The target is the Activator of Hsp90 ATPase homologue 1/2-like C-terminal domain-containing protein from Planctomycetia.

Target sequence: MNSSEVSPARCIQFDVAIPIEAPPERVWQALTLETNAWWLAEFRMVSADSTVTFDLSPGGQGLIETSLDGSFLQWYAVQAYFPQSKKIYLAGYLAADYGGPSTNLLILSVVVTDHGSELQLVDSHHGSVDEKTIASIQEGWQQLFGDGLKRYVEGLC

Starting minibinder: SLKERMLEIIAEAFRKAFPDKSDEEVKEMFKKFYEENKDKFDDAKSLMEYGDVYRKALRKYKKELKR

Here is the predicted structure of the unmutated complex.
Amino acid sequence: MNSSEVSPARCIQFDVAIPIEAPPERVWQALTLETNAWWLAEFRMVSADSTVTFDLSPGGQGLIETSLDGSFLQWYAVQAYFPQSKKIYLAGYLAADYGGPSTNLLILSVVVTDHGSELQLVDSHHGSVDEKTIASIQEGWQQLFGDGLKRYVEGLC
Amino acid sequence: SLKERMLEIIAEAFRKAFPDKSDEEVKEMFKKFYEENKDKFDDAKSLMEYGDVYRKALRKYKKELKR
Repeated sequence: MNSSEVSPARCIQFDVAIPIEAPPERVWQALTLETNAWWLAEFRMVSADSTVTFDLSPGGQGLIETSLDGSFLQWYAVQAYFPQSKKIYLAGYLAADYGGPSTNLLILSVVVTDHGSELQLVDSHHGSVDEKTIASIQEGWQQLFGDGLKRYVEGLC
Repeated sequence: SLKERMLEIIAEAFRKAFPDKSDEEVKEMFKKFYEENKDKFDDAKSLMEYGDVYRKALRKYKKELKR
């Protein structure tokens, strides 16, 4: 194996929608201010006892997982934040060890529905990605937000 | 290594998935759970794929326990 490789890159986008039987304001509060409470243990990547917080300030830490030993993973930087319309634009990066190299843009929106709310994700990836990886990420978001956020907000966990 | 870190994380996640069982019982359950899926964990090419193996295997494991 030589010291450099050239490989194809792809651009793949998918959507996820999570219906949540709660007012949009409650979903938004849980999503942005109570993140650590619903972030599933199996989605922690830094340590088992890490803390996940959502720093939405301009130039802030973003969606960040930290542990007491100083280790951290910035899941996403915040590119844009519109609290009145409940919309967040996130930018992320994956090293090879995490399934990349790739970048992704994730848009989170909370909208009102007949049943309460819907959390909407538009997730696009560019780089070393394939259909299997995208299916895994899509299933992962369904789990994290469907089993994590949804159940937390609906009082089922 | 990062894989060793992920093993520690999934072991703790597994502990939390069975809060009503003793630590000793969950430890034995996790040992069996991991061994039953060892080929899939060993074949994982990235930490993302490693996590995906865990999550899918855990769902199947929980269904089997309900029988």

All structures and binding effects here are predictions rather than measurements, and they may be mistaken.

The first candidate changes the binder by S46→Y + K56→R + R59→E. Loop residue S46 grazes target residues A96 to G99, while K56 and R59 in helix 3 form salt bridges with target E139. Computed binding goes down, and the starting design remains the baseline. No reliable pose emerges. Putting an acid near E139 may cause repulsion, though the three effects cannot be separated.

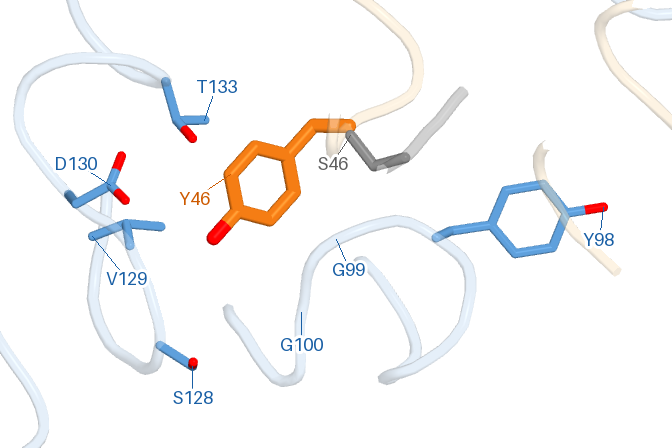
S46→Y near target Y98, G99 and T133, with the old side chain gray, the new one orange and target residues blue. In every panel, a dashed line is a polar contact in that particular model; the description keeps to bonds found in a majority of the models.

In A13→G + R55→M, the helix 1 alanine rests on target A41 and E42, and the arginine lies against target E42 and F43 while hydrogen-bonding to Q143. This candidate is predicted to bind worse, with no dependable pose. Glycine may loosen the helix, and methionine lacks arginine's charge and hydrogen-bond donors.

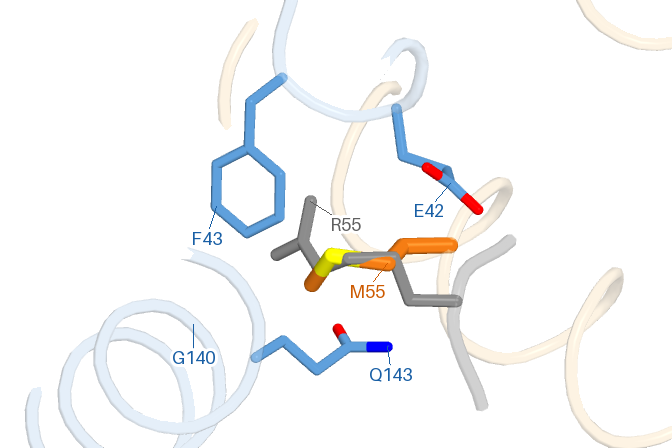
R55→M beside target E42, F43 and Q143.

Next comes L2→E + L58→M. L2 touches target D97, while L58 has no lasting contact. Computed binding goes up, making this the baseline. Neither new side chain holds a steady contact, but binder R5 gains a hydrogen bond to the backbone of target M45, and binder M48 reaches target L94. The benefit may be indirect.

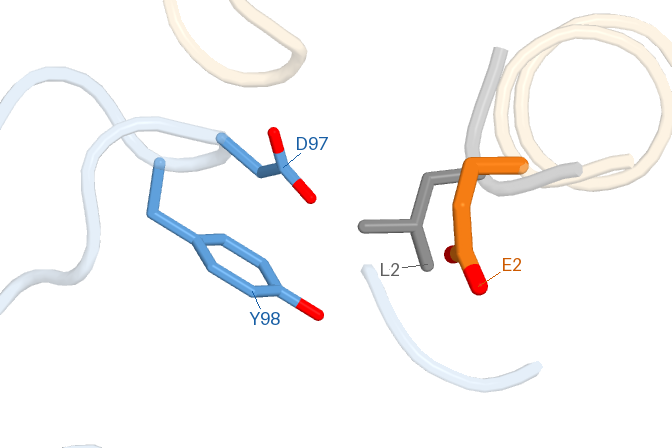
L2→E near target D97 and Y98.

E12→D + A13→V alters neighbours in helix 1, where E12 leans on target A48 and A13 on target A41 and E42. The pair is predicted to bind better and is carried forward. D12 only brushes A48, while V13 sits against both target alanines, a good match for a small hydrophobic group. Binder K16 and K62 gain salt bridges to target D49 and E42 respectively, and binder I9 leaves target R44 and M45, suggesting a shift in how the binder sits.

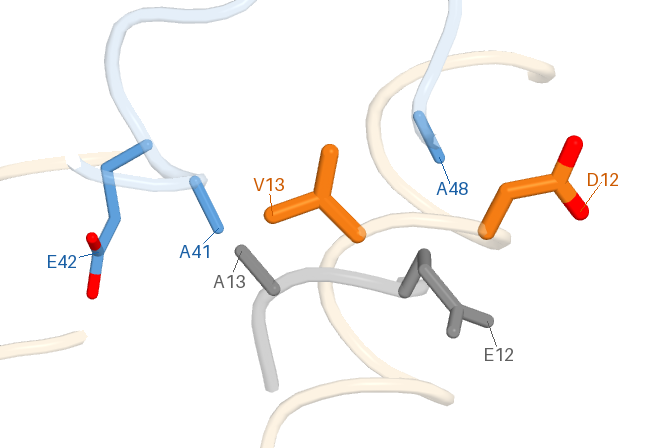
E12→D + A13→V beside target A41, E42 and A48.

M6→A shortens a helix 1 side chain that lies against target M45. Computed binding drops, so M6 stays. Although binder S46 picks up target D97, A6 makes no steady contact and is probably too short to cover the hydrophobic M45.

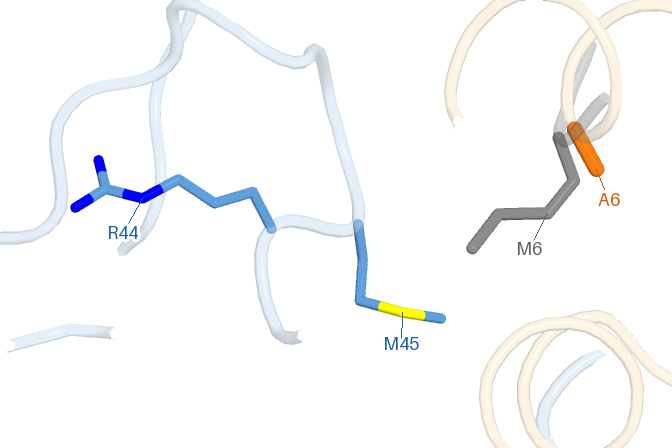
M6→A near target R44 and M45.

K16→E + D52→Y + R55→F replaces a salt bridge to target D49, a hydrogen bond to target S136, and the arginine that rests on target E42 and F43 and now bonds to the E42 backbone. The candidate is predicted to bind far worse, and its placement is uncertain. E16 could repel D49, and the two aromatic rings may fit poorly where polar groups sat.

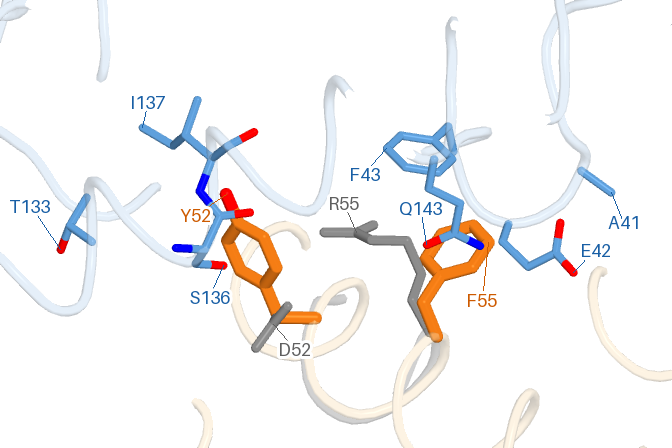
R55→F + D52→Y laid onto the baseline's pose, near target E42, F43, S136 and Q143.

With I9→G + D12→E + K56→R, the affected contacts are I9 on target V46 and S47, D12 grazing target A48, and the K56 bridge to target E139. Computed binding falls sharply, leaving no trustworthy pose. Glycine is a plausible cause, since it removes packing and favors helices poorly. However, K56→R has now appeared in two losing candidates and cannot be cleared.

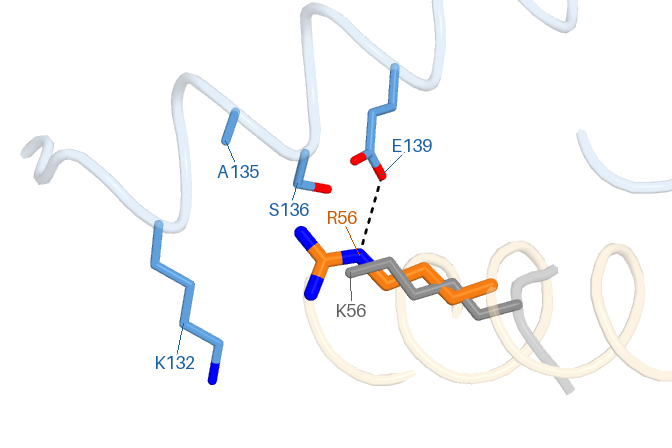
K56→R near target K132, S136 and E139.

I9→V trims the same isoleucine, on target V46 and S47, by one carbon. It is predicted to bind better and joins the baseline. V9 touches the same residues, so the contacts do not explain the gain. A compact branched side chain may simply fit this loop more comfortably.

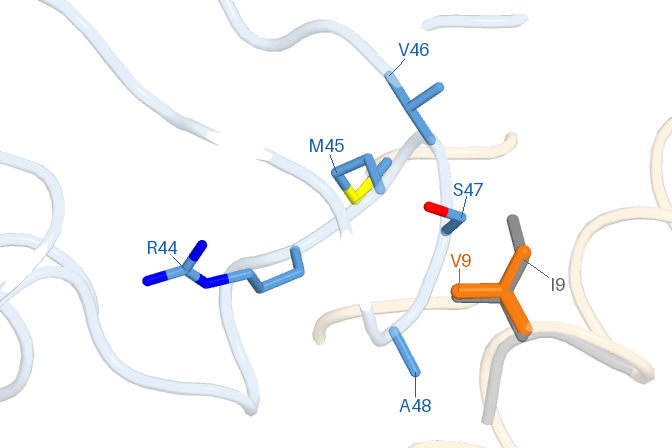
I9→V against target V46 and S47.

R5→K + M48→K + R55→E acts on helices 1 and 3. R5 and R55 hydrogen-bond to the backbone of target M45 and E42 respectively, R55 also touches target F43, and M48 nestles against target L94 and I137. Computed binding goes down steeply, and no pose is convincing. K48 would bring charge into a hydrophobic patch, and E55 would face the acidic E42; either could be costly.

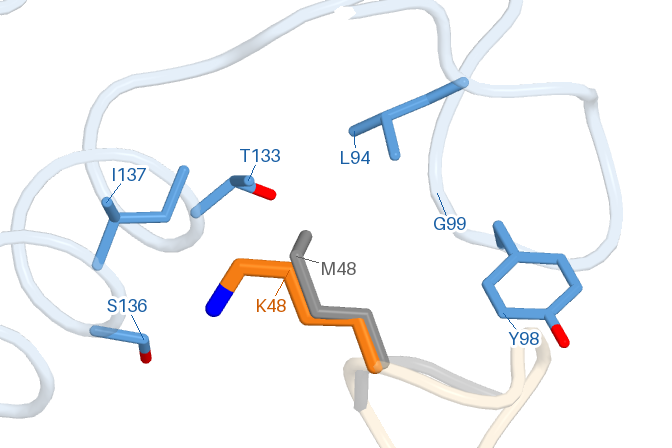
M48→K laid onto the baseline's pose, among target L94, Y98 and I137.

S46→N changes the loop serine, which now rests on target Y98. Computed binding rises, and the change is kept. N46 holds Y98, adds target G99 and hydrogen-bonds to target T133, so the longer polar side chain probably anchors the loop better. Binder K45 gains a salt bridge to target D130, and binder E2 touches target D97. The apparent costs are that binder E49 nears the like-charged D130 and R55 loses its backbone bond.

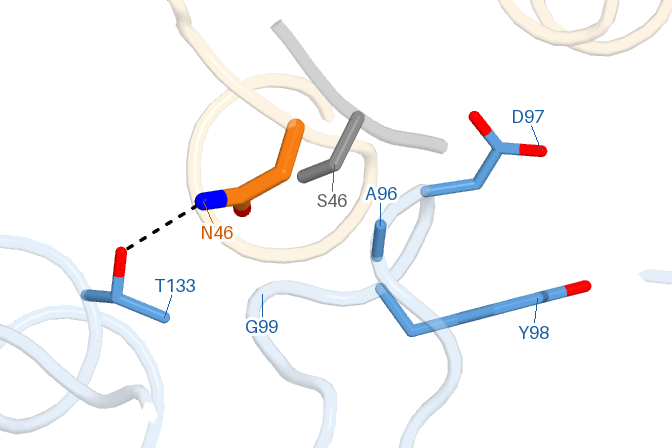
S46→N near target Y98, G99 and T133.

A17→M lengthens a helix 1 residue with no stable target contact. The candidate is predicted to bind worse and is set aside. M17 reaches target E42, binder M48 regains target L94, and the R55 backbone bond returns, so the contacts offer no explanation for the decline.

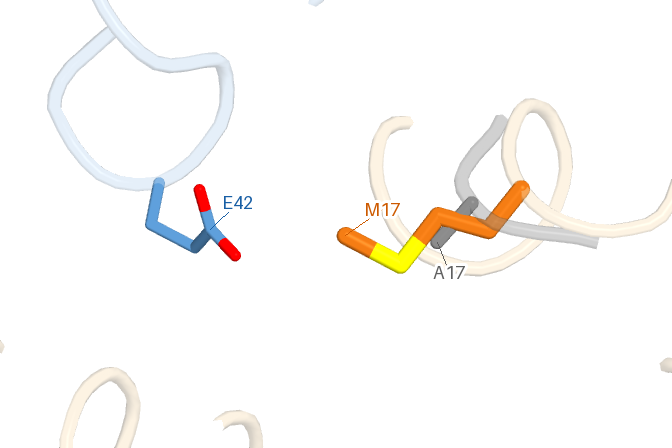
A17→M beside target E42.

E49→Y + D52→H replaces two helix 3 acids. E49 touches target K132 and hydrogen-bonds to T133, and D52 hydrogen-bonds to target S136, but they lie near the target acids D130 and E139 respectively. Computed binding goes down. Y49 lies against K132 and S136, and H52 against S136 and E139, without those hydrogen bonds. Binder K56 loses its salt bridge and E2 its contact with target D97. The lost polar pairing probably outweighs any relief from repulsion.

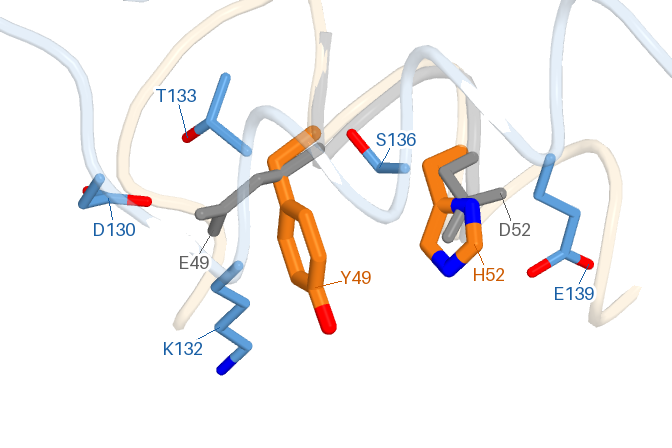
E49→Y + D52→H near target K132, T133, S136 and E139.

E8→Q neutralizes a helix 1 residue that has no regular partner on the target. Computed binding is essentially unchanged, and the baseline keeps E8. Q8 also stays clear of the target, so this charge appears to matter little.

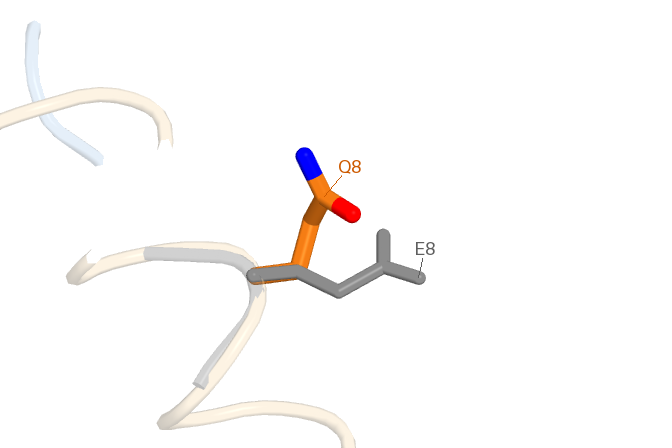
E8→Q, with no target residue close enough to draw.

In A17→M + G51→A + Y54→F, only Y54 starts with a steady contact, on target E42. The combination is predicted to bind better and becomes the baseline. M17 and F54 both lie against E42, A51 grazes target M45, and the R55 backbone bond returns. Since A17→M alone lowered computed binding, the gain likely needs one or both helix 3 changes. Alanine may steady that helix, and dropping the tyrosine hydroxyl may ease packing.

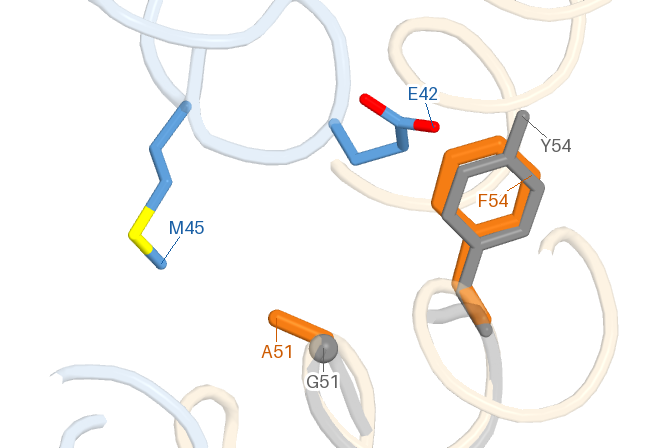
Y54→F + G51→A beside target E42 and M45.

M6→L + V13→T + D52→A involves M6 on target M45, V13 on target A41 and A48, and D52, which bonds to target S136 but sits near the like-charged E139. Computed binding goes up, and all three are adopted. L6 still covers M45, T13 keeps A41, and A52 only skims S136. Binder E2 trades target D97 for a hydrogen bond to Y98, and binder R5 adds one to the backbone of target V46. Removing the acid without adding bulk may help, though no change is isolated.

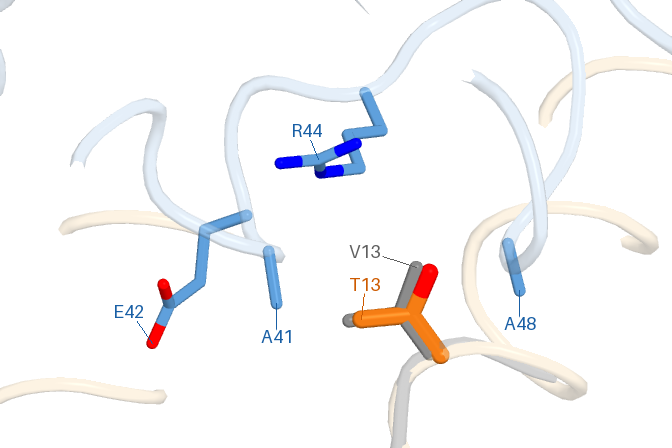
V13→T near target A41 and A48.

M17→Y + E49→S + R55→I replaces M17 on target E42, E49 with its salt bridge to target K132 and hydrogen bond to T133, and R55 on target E42 and F43. This candidate is predicted to bind much worse and is dropped. Y17 hydrogen-bonds to E42, but S49 makes only glancing contacts. I55 touches target E42, F43 and Q143 without the backbone bond. Binder N46 also leaves target Y98 and G99. The new contacts, including a backbone bond from binder K45 to G99, apparently cannot make up for these losses.

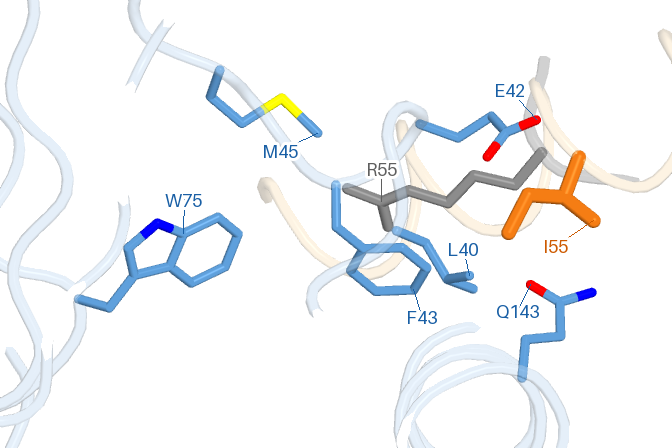
R55→I among target E42, F43 and Q143.

The best design is therefore the baseline completed by M6→L + V13→T + D52→A. It has a confidently modelled interface and is predicted to bind far better than the start.

Final minibinder: SEKERLLEVIADTFRKMFPDKSDEEVKEMFKKFYEENKDKFDDAKNLMEYAAVFRKAMRKYKKELKR

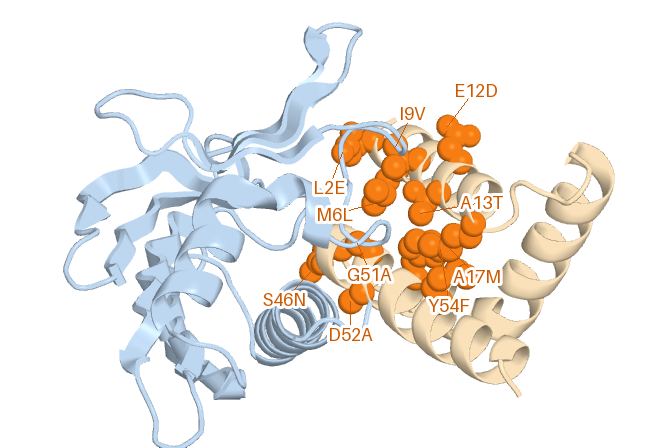
The whole final complex, with the target pale blue, the binder pale orange and side chains that differ from the start as orange spheres.

The predictions favor a close fit along the target's A41 to D49 loop. That means methionine or leucine at binder position 6 to cover target M45, valine at 9, and valine or threonine at 13. Binder M17 and F54 rest on target E42, with M17 favored only alongside G51→A + Y54→F. Across the interface, they favor asparagine at binder 46 for target T133, and retain binder L47 on target D97 and Y98 and binder M48 on the hydrophobic L94 and I137.

The target's acids suit positive partners: binder K16 for D49, K45 for D130, K56 for E139, R59 for D147 and K62 for E42. Binder R5 and R55 bond to the target backbone, while binder E49 pairs with target K132 and T133. Every candidate replacing R55 or E49 is predicted to bind worse, though always with other changes present.

The predictions argue against alanine at binder 6. With less certainty, because these come from combined changes, they also disfavor glycine at 9 or 13, charge at 48, rings at 52, and acids in place of the binder's interface lysines and arginines.